# Antibody Fv mutations against a Xanthomonadaceae DUF2141 protein

The target was a DUF2141 domain-containing protein from Xanthomonadaceae.

Target sequence: MHRFARRAFLLSSLLATTTVGAQAAELTVVLHDVRAQAGLIKIALVDSQEGWEGKAAPVQATGAPPSGGQATFVFEDLKPGAYAVLVTHDENGNGKLDSNMIGMPIEAYGFSNNPRVMRKPTWDEARIEVGADDAAIDITLR

Starting Fv, numbered sequentially along each chain: VH: QVQLVQSGAEVKKPGASVKVSCKAFGYTSTNAIIHWVRQAPGQGLEWVGWIFLENGKTNYAQKFQGRVTMTRDTSISTAYMELSRLRSDDTAVYYCARGDLPAPDKDIWGQGTMVTVSS VL: DIQMTQSPSSVSASVGDRVTIACRASESIGFFLNWYQQRPGKAPQLLIYAAVRLQSGVPSRFSGSGSGTDFTLTINSLQPEDFATYYCQQYSSIRWTFGGGTKLEIK

Predicted structure:
Amino acid sequence: MHRFARRAFLLSSLLATTTVGAQAAELTVVLHDVRAQAGLIKIALVDSQEGWEGKAAPVQATGAPPSGGQATFVFEDLKPGAYAVLVTHDENGNGKLDSNMIGMPIEAYGFSNNPRVMRKPTWDEARIEVGADDAAIDITLR
Amino acid sequence: QVQLVQSGAEVKKPGASVKVSCKAFGYTSTNAIIHWVRQAPGQGLEWVGWIFLENGKTNYAQKFQGRVTMTRDTSISTAYMELSRLRSDDTAVYYCARGDLPAPDKDIWGQGTMVTVSS
Amino acid sequence: DIQMTQSPSSVSASVGDRVTIACRASESIGFFLNWYQQRPGKAPQLLIYAAVRLQSGVPSRFSGSGSGTDFTLTINSLQPEDFATYYCQQYSSIRWTFGGGTKLEIK
Repeated sequence: MHRFARRAFLLSSLLATTTVGAQAAELTVVLHDVRAQAGLIKIALVDSQEGWEGKAAPVQATGAPPSGGQATFVFEDLKPGAYAVLVTHDENGNGKLDSNMIGMPIEAYGFSNNPRVMRKPTWDEARIEVGADDAAIDITLR
Repeated sequence: QVQLVQSGAEVKKPGASVKVSCKAFGYTSTNAIIHWVRQAPGQGLEWVGWIFLENGKTNYAQKFQGRVTMTRDTSISTAYMELSRLRSDDTAVYYCARGDLPAPDKDIWGQGTMVTVSS
Repeated sequence: DIQMTQSPSSVSASVGDRVTIACRASESIGFFLNWYQQRPGKAPQLLIYAAVRLQSGVPSRFSGSGSGTDFTLTINSLQPEDFATYYCQQYSSIRWTFGGGTKLEIK
């Protein structure tokens, strides 16, 4: 229970107290095609172009070891807005993306909206909208 | 609200083993990672390892490899850490913690279990 | 493993002071860094996550900055309840590591 996020000291808010609702949206992310059963799946949720580009901190970020061909992550307490999800599967657990001898990534990755591009997608290509209601998305790792 | 409750303090002789439990309350998911972290008196925090409750997979700090075993019983939402061949420098408070929550305000630590190893 | 070097190891300060604590990672960890506060006899409590994000319920006098290898925790206008030990911790790797801690004592 959070409450407490409470009240902040928003000095300029003589605005009407909007009861922003004690209940924030959840985003459930289901990963498919988890191929390796070693290392760490890392997932980050960003809410801006700058976050997508790594110039600002993610809104939330976590990870779990793989367990089978799917993995599920739940991001709680999200305000309505635009978000994007980046997933990497660091298959050896060293925190780095491994590449083959010609410089191509060999570890699994995925992005919200499953864009089919041969480069990191743009913010607009990966962006999803999270409203007031809980939502779920599927990301297929490649 | 999730809460982690650990077993009570233990006093052991060198060479013995200790098994500390960490029970989750208000929590129904088995997809959690439970980390174990210890703190010797007057010292800093030292990561011991983690266990993934869903499948029992573990990862241990190099220092403890071969002496620590982490297990779980998902039917009672409990993780265990067993440390064998105890030495006096294993005297510490042992904490369990959840660090895999997508919402950081739910990152929860147990109250700690004091393990004293003395001859 | 990723080594975390924290400085200073202790600091004496007065109520109202501004205190900064530094943490350095042996390799880039991006934003995957937590700051914890530990009061005597208690478990650590999360203050800052993702290097810069304030945990719910934490006073705004606490802030975090940095990314990559160099990180700072700042406490503005120190209060009596802030005298505690502070730890940084990386979670970029599946193997957590902690800084050595900074004990903040009243002068």

All structures and binding outcomes here were computed by a structure prediction model, and none was measured experimentally.

## Light-chain p.Phe31Glu

Predicted affinity fell sharply with light-chain p.Phe31Glu in CDR-L1. In the parent, the phenyl ring lay against target Ala56, Ala57 and Pro58. The model could not place the mutant reliably, but a carboxylate is costly to strip of water, and this nonpolar loop probably offered little in return.

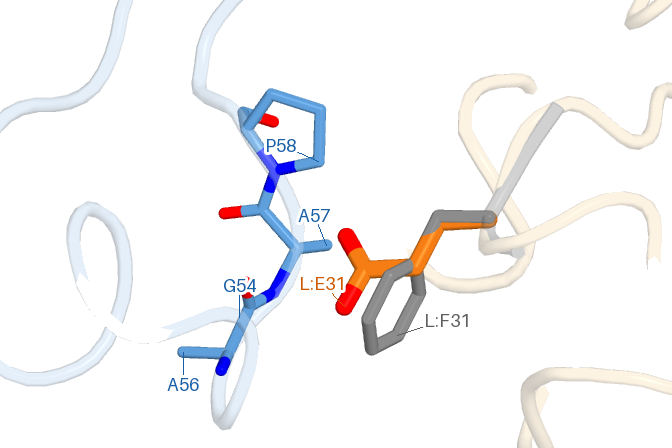
Light-chain p.Phe31Glu overlaid on the parent's pose, with the old side chain gray, the new one orange, and target Gly54, Ala56, Ala57 and Pro58 blue. Here and below, any dashes link polar atoms that lie close in one sampled model; the discussion ignores those that don't recur across predictions.

## Heavy-chain p.Pro104Asn

The calculation disfavored heavy-chain p.Pro104Asn in CDR-H3. Proline had rested against target Gln60, whereas asparagine only grazed Gln60 and Asp77. The design seemed to give up packing without finding a hydrogen-bond partner for its new amide.

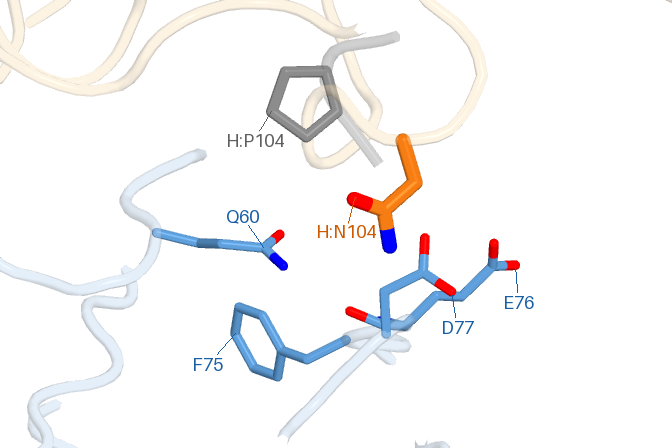
Heavy-chain p.Pro104Asn near target Gln60, Phe75, Glu76 and Asp77, with the parent overlaid on the new pose.

## Heavy-chain p.Pro102Met

With heavy-chain p.Pro102Met, also in CDR-H3, the design was much less likely to bind, by the model. The proline had sat against Val74 and Phe75 on a target strand, and no dependable complex emerged for methionine. Its longer side chain may have been hard to accommodate there.

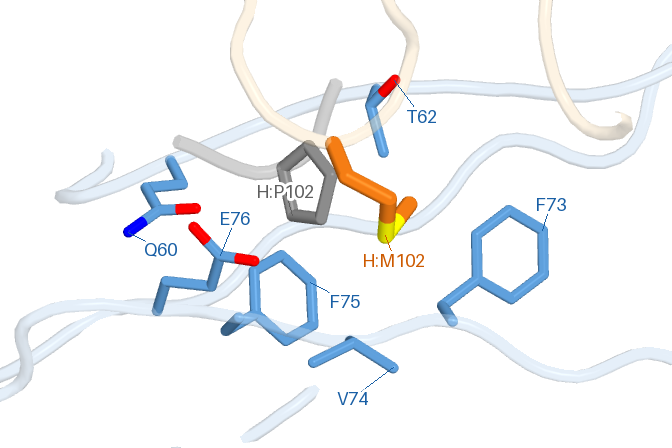
Heavy-chain p.Pro102Met beside target Gln60, Thr62 and Phe73 through Glu76.

## Heavy-chain p.Pro102Asn

Predicted affinity rose with heavy-chain p.Pro102Asn, and this design became the parent. Asparagine only brushed target Val74 and Glu76, so its own contacts did not explain the gain. Elsewhere, heavy-chain Leu101 settled against target Ala64 and light-chain Tyr91 hydrogen-bonded to the backbone of target Ala61, although light-chain Ile94 left target Leu40. A compact residue without proline's ring constraint may have let its neighbors seat better.

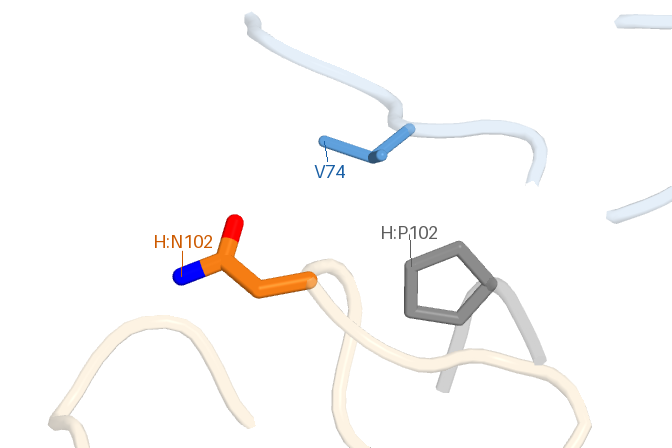
Heavy-chain p.Pro102Asn next to target Val74, with the parent overlaid on the new pose.

## Light-chain p.Tyr49Trp

The framework mutation light-chain p.Tyr49Trp gave lower predicted affinity. Tyrosine had leaned on target Gln60, and tryptophan reached both Val59 and Gln60, but light-chain Phe32 lost contact with target Thr62. The larger ring possibly disturbed the neighboring fit by more than its added surface was worth.

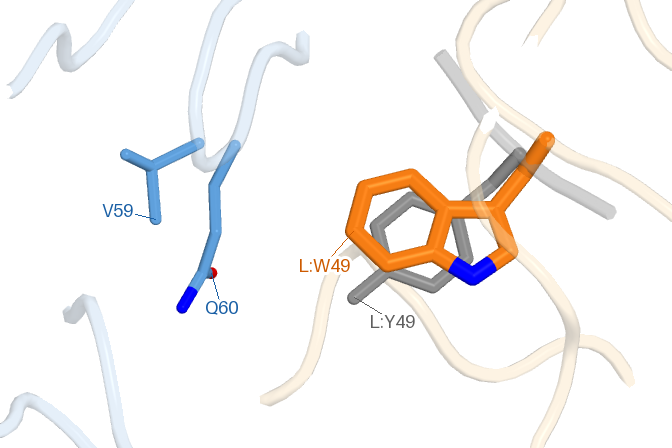
Light-chain p.Tyr49Trp with target Val59 and Gln60.

## Heavy-chain p.Pro104Val

The calculation strongly favored heavy-chain p.Pro104Val, which was carried forward. In the parent, proline only skimmed target Gln60, Thr62 and Val74. Valine nestled against Ala61, Thr62 and Phe75 and formed a backbone-to-backbone hydrogen bond with Val74.

Heavy-chain Leu101 and Asn55 also gained packing with target Phe73 and Ser67, respectively. Heavy-chain Asp105 escaped the like charge of target Glu76 and replaced light-chain Tyr91 in bonding to the backbone of target Ala61.

Unlike proline, valine has a backbone NH to offer a strand. So did the disfavored asparagine, albeit in an earlier parent, which suggested that valine's small, branched, nonpolar side chain mattered too.

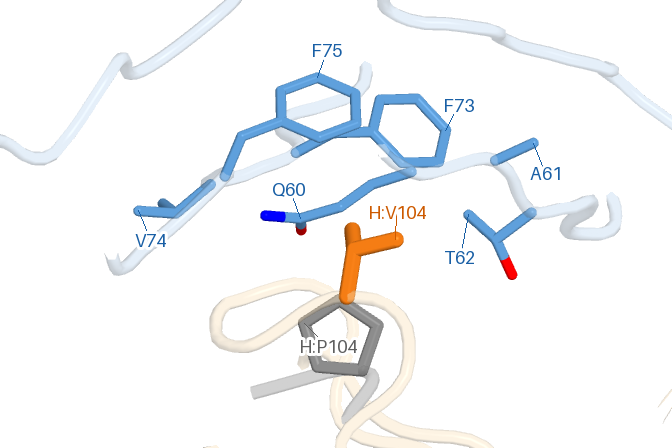
Heavy-chain p.Pro104Val with target Gln60 through Thr62 and Phe73 through Phe75.

## Heavy-chain p.Asn55Leu

Predicted affinity was far lower with heavy-chain p.Asn55Leu in CDR-H2. Asparagine had hydrogen-bonded to target Ser67 and the backbone of Pro66. Leucine, similar in size but nonpolar, still touched Ser67 but made neither bond. Heavy-chain Lys57 picked up the target Pro66 backbone, which apparently did not make up for the missing amide.

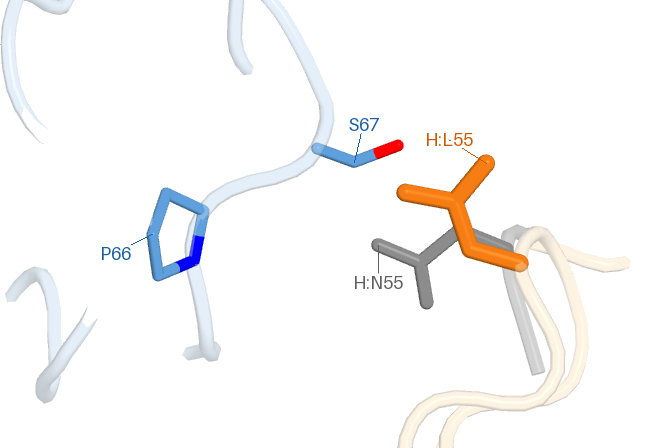
Heavy-chain p.Asn55Leu beside target Pro66 and Ser67.

## Heavy-chain p.Leu101Tyr and p.Asn102Ser, light-chain p.Phe32Arg

Combining heavy-chain p.Leu101Tyr and p.Asn102Ser with light-chain p.Phe32Arg made predicted affinity fall steeply. Heavy-chain Tyr101 kept leucine's contacts with target Ala64 and Phe73 but lost the backbone bond to Val74. Heavy-chain Ser102 only grazed that valine, against which asparagine had packed in the parent.

Light-chain Arg32 kept the ring's contacts and bonded to the backbone of target Ile43 and Thr62, but brought a positive charge close to target Lys42. Heavy-chain Asn55 also lost its bond to target Pro66. Repulsion and lost hydrogen bonds were both plausible causes, and no mutation could be blamed alone.

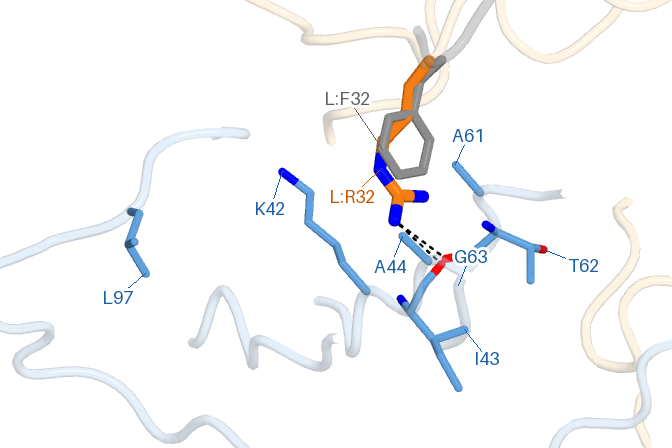
Light-chain p.Phe32Arg among target Lys42, Ile43, Ala61, Thr62 and their neighbors.

## Light-chain p.Phe32Tyr

Light-chain p.Phe32Tyr left predicted affinity essentially unchanged, so the parent was kept. Tyrosine still lay against target Lys42 and Ala61, though no longer Thr62, and its hydroxyl found no partner. Either aromatic ring appeared to serve at this CDR-L1 position.

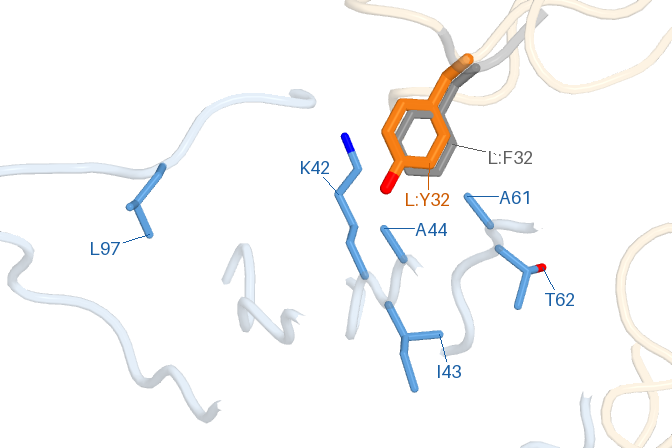
Light-chain p.Phe32Tyr among target Lys42, Ala61, Thr62 and their neighbors.

## Heavy-chain p.Leu101Met and p.Val104Trp, light-chain p.Phe31Lys

A design carrying heavy-chain p.Leu101Met and p.Val104Trp plus light-chain p.Phe31Lys was strongly disfavored by the calculation. In the parent, both heavy-chain residues had gripped the target strand around Val74, and the phenylalanine had covered target Ala56 through Pro58. The mutant had no trustworthy pose to inspect. Tryptophan may have overfilled valine's space, and lysine may have suited the nonpolar loop as poorly as glutamate, but the effects could not be separated.

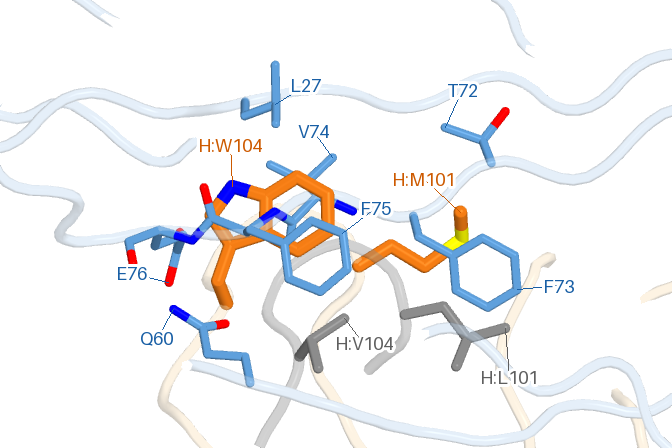
Heavy-chain p.Val104Trp and p.Leu101Met overlaid on the parent's pose, near target Gln60 and Thr72 through Glu76.

## Heavy-chain p.Tyr27Val, p.Phe52Tyr and p.Asn55Pro

By the model, heavy-chain p.Tyr27Val, p.Phe52Tyr and p.Asn55Pro together made binding less likely. Heavy-chain position 27 had no consistent target contact before or after. Heavy-chain Tyr52 stayed against target Pro65 and Ser67 and added a bond to the Pro65 backbone, while heavy-chain Pro55 lost asparagine's bonds to target Pro66 and Ser67.

Heavy-chain Lys57 and light-chain Tyr91 gained bonds to the target backbone, but CDR-H3 lost packing with target Phe73 and Ala61. Given the leucine result, removing the asparagine was a reasonable suspect, though not an isolated one.

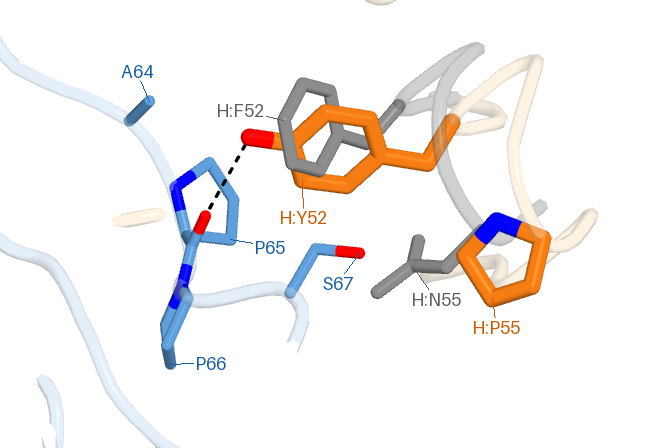
Heavy-chain p.Phe52Tyr and p.Asn55Pro along target Ala64 through Ser67.

## Light-chain p.Ser92Asn

Light-chain p.Ser92Asn in CDR-L3 brought a large fall in predicted affinity. Serine had hydrogen-bonded to target Lys42 through both backbone and side chain, whereas asparagine made only glancing contact with Leu40, Lys42 and Gly95. Across the interface, heavy-chain Asn55 lost its bonds to target Pro66 and Ser67. The bulkier amide probably fitted poorly and shifted the Fv.

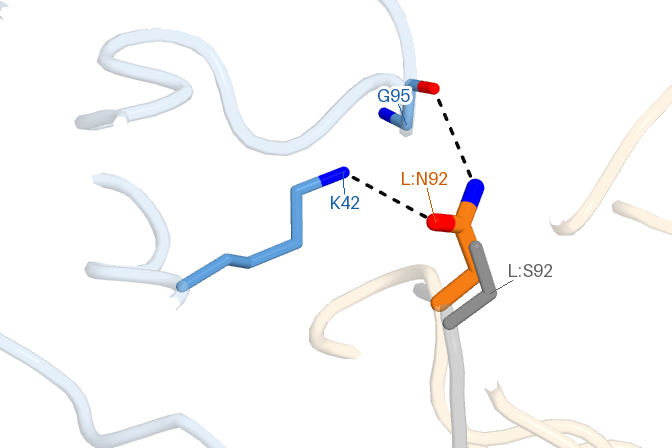
Light-chain p.Ser92Asn with target Lys42 and Gly95.

## Heavy-chain p.Tyr27Val and p.Trp50Asp, light-chain p.Arg53Tyr

Predicted affinity was much lower when heavy-chain p.Tyr27Val and p.Trp50Asp came with light-chain p.Arg53Tyr. The design removed a tryptophan that had rested on target Pro65 and an arginine that had bonded to the backbone of target Ala57 and Pro58. Either loss seemed likelier to matter than the change at heavy-chain position 27, but the modelled complex was too uncertain to tell.

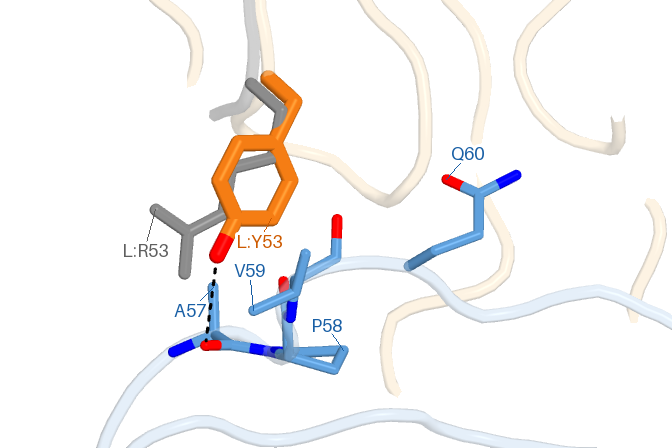
Light-chain p.Arg53Tyr near target Ala57 through Gln60.

## Heavy-chain p.Gly99Gln and p.Asp105Asn, light-chain p.Ser92Ala

Heavy-chain p.Gly99Gln and p.Asp105Asn with light-chain p.Ser92Ala gave higher predicted affinity, and all three were kept. Where glycine had made no lasting contact, heavy-chain Gln99 hydrogen-bonded to target Thr62 and the backbone of Gly63. Heavy-chain Asn105 retained aspartate's bond to the target Ala61 backbone and added packing with Gln60. Light-chain Ala92 lost the hydroxyl bond to target Lys42 but, unlike asparagine, preserved the backbone one.

Light-chain Tyr91 gained contact with target Thr62, while heavy-chain Ile33 and Asn55 lost some of theirs. The new CDR-H3 interactions may have outweighed the losses, although none of these mutations was tested alone.

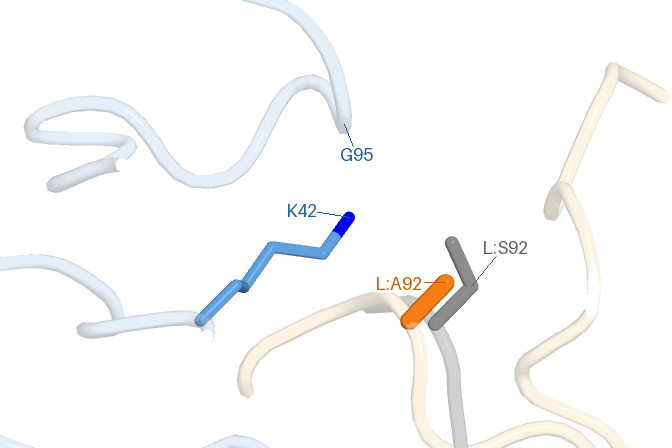
Light-chain p.Ser92Ala with target Lys42 and Gly95.

## The resulting Fv and what the target wants

That last design was the best overall, with far higher predicted affinity than the start. It carried heavy-chain p.Gly99Gln, p.Pro102Asn, p.Pro104Val and p.Asp105Asn, plus light-chain p.Ser92Ala.

Final sequence: VH: QVQLVQSGAEVKKPGASVKVSCKAFGYTSTNAIIHWVRQAPGQGLEWVGWIFLENGKTNYAQKFQGRVTMTRDTSISTAYMELSRLRSDDTAVYYCARQDLNAVNKDIWGQGTMVTVSS VL: DIQMTQSPSSVSASVGDRVTIACRASESIGFFLNWYQQRPGKAPQLLIYAAVRLQSGVPSRFSGSGSGTDFTLTINSLQPEDFATYYCQQYASIRWTFGGGTKLEIK

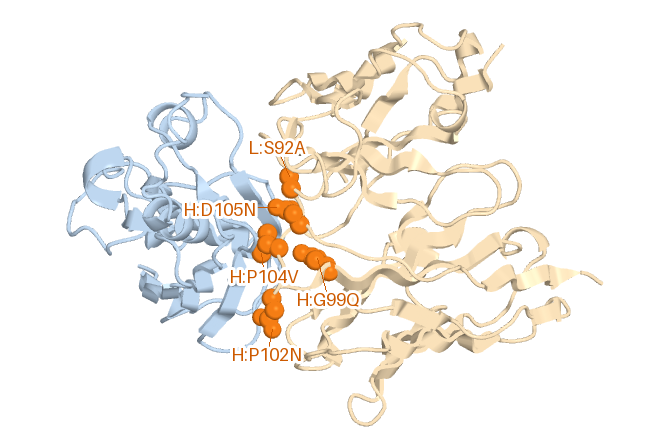
The whole final complex, with the target pale blue, the binder pale orange and side chains that differ from the start as orange spheres.

The predictions favored a CDR-H3 that paired its backbone with target Val74, using heavy-chain Leu101 and a compact nonpolar Val104, with asparagine preferred to proline or methionine at 102. Amides at heavy-chain 99 and 105 bonded to the target strand spanning Ala61 to Gly63, though they were favored only within a combination.

At the target's Pro65 to Ser67 loop, the favored designs kept aromatic heavy-chain Trp50 and Phe52 and a hydrogen-bonding Asn55. On the light chain, they kept nonpolar Phe31, an aromatic ring at 32, tyrosine at 49, Arg53 as a donor to the target backbone, and a small residue at 92.

The calculation disfavored designs with a charge at light-chain 31, larger side chains at light-chain 49 or 92, or no amide at heavy-chain 55. On the weaker evidence of combined mutations, it also argued against a bulky heavy-chain 104 and a positive charge beside target Lys42.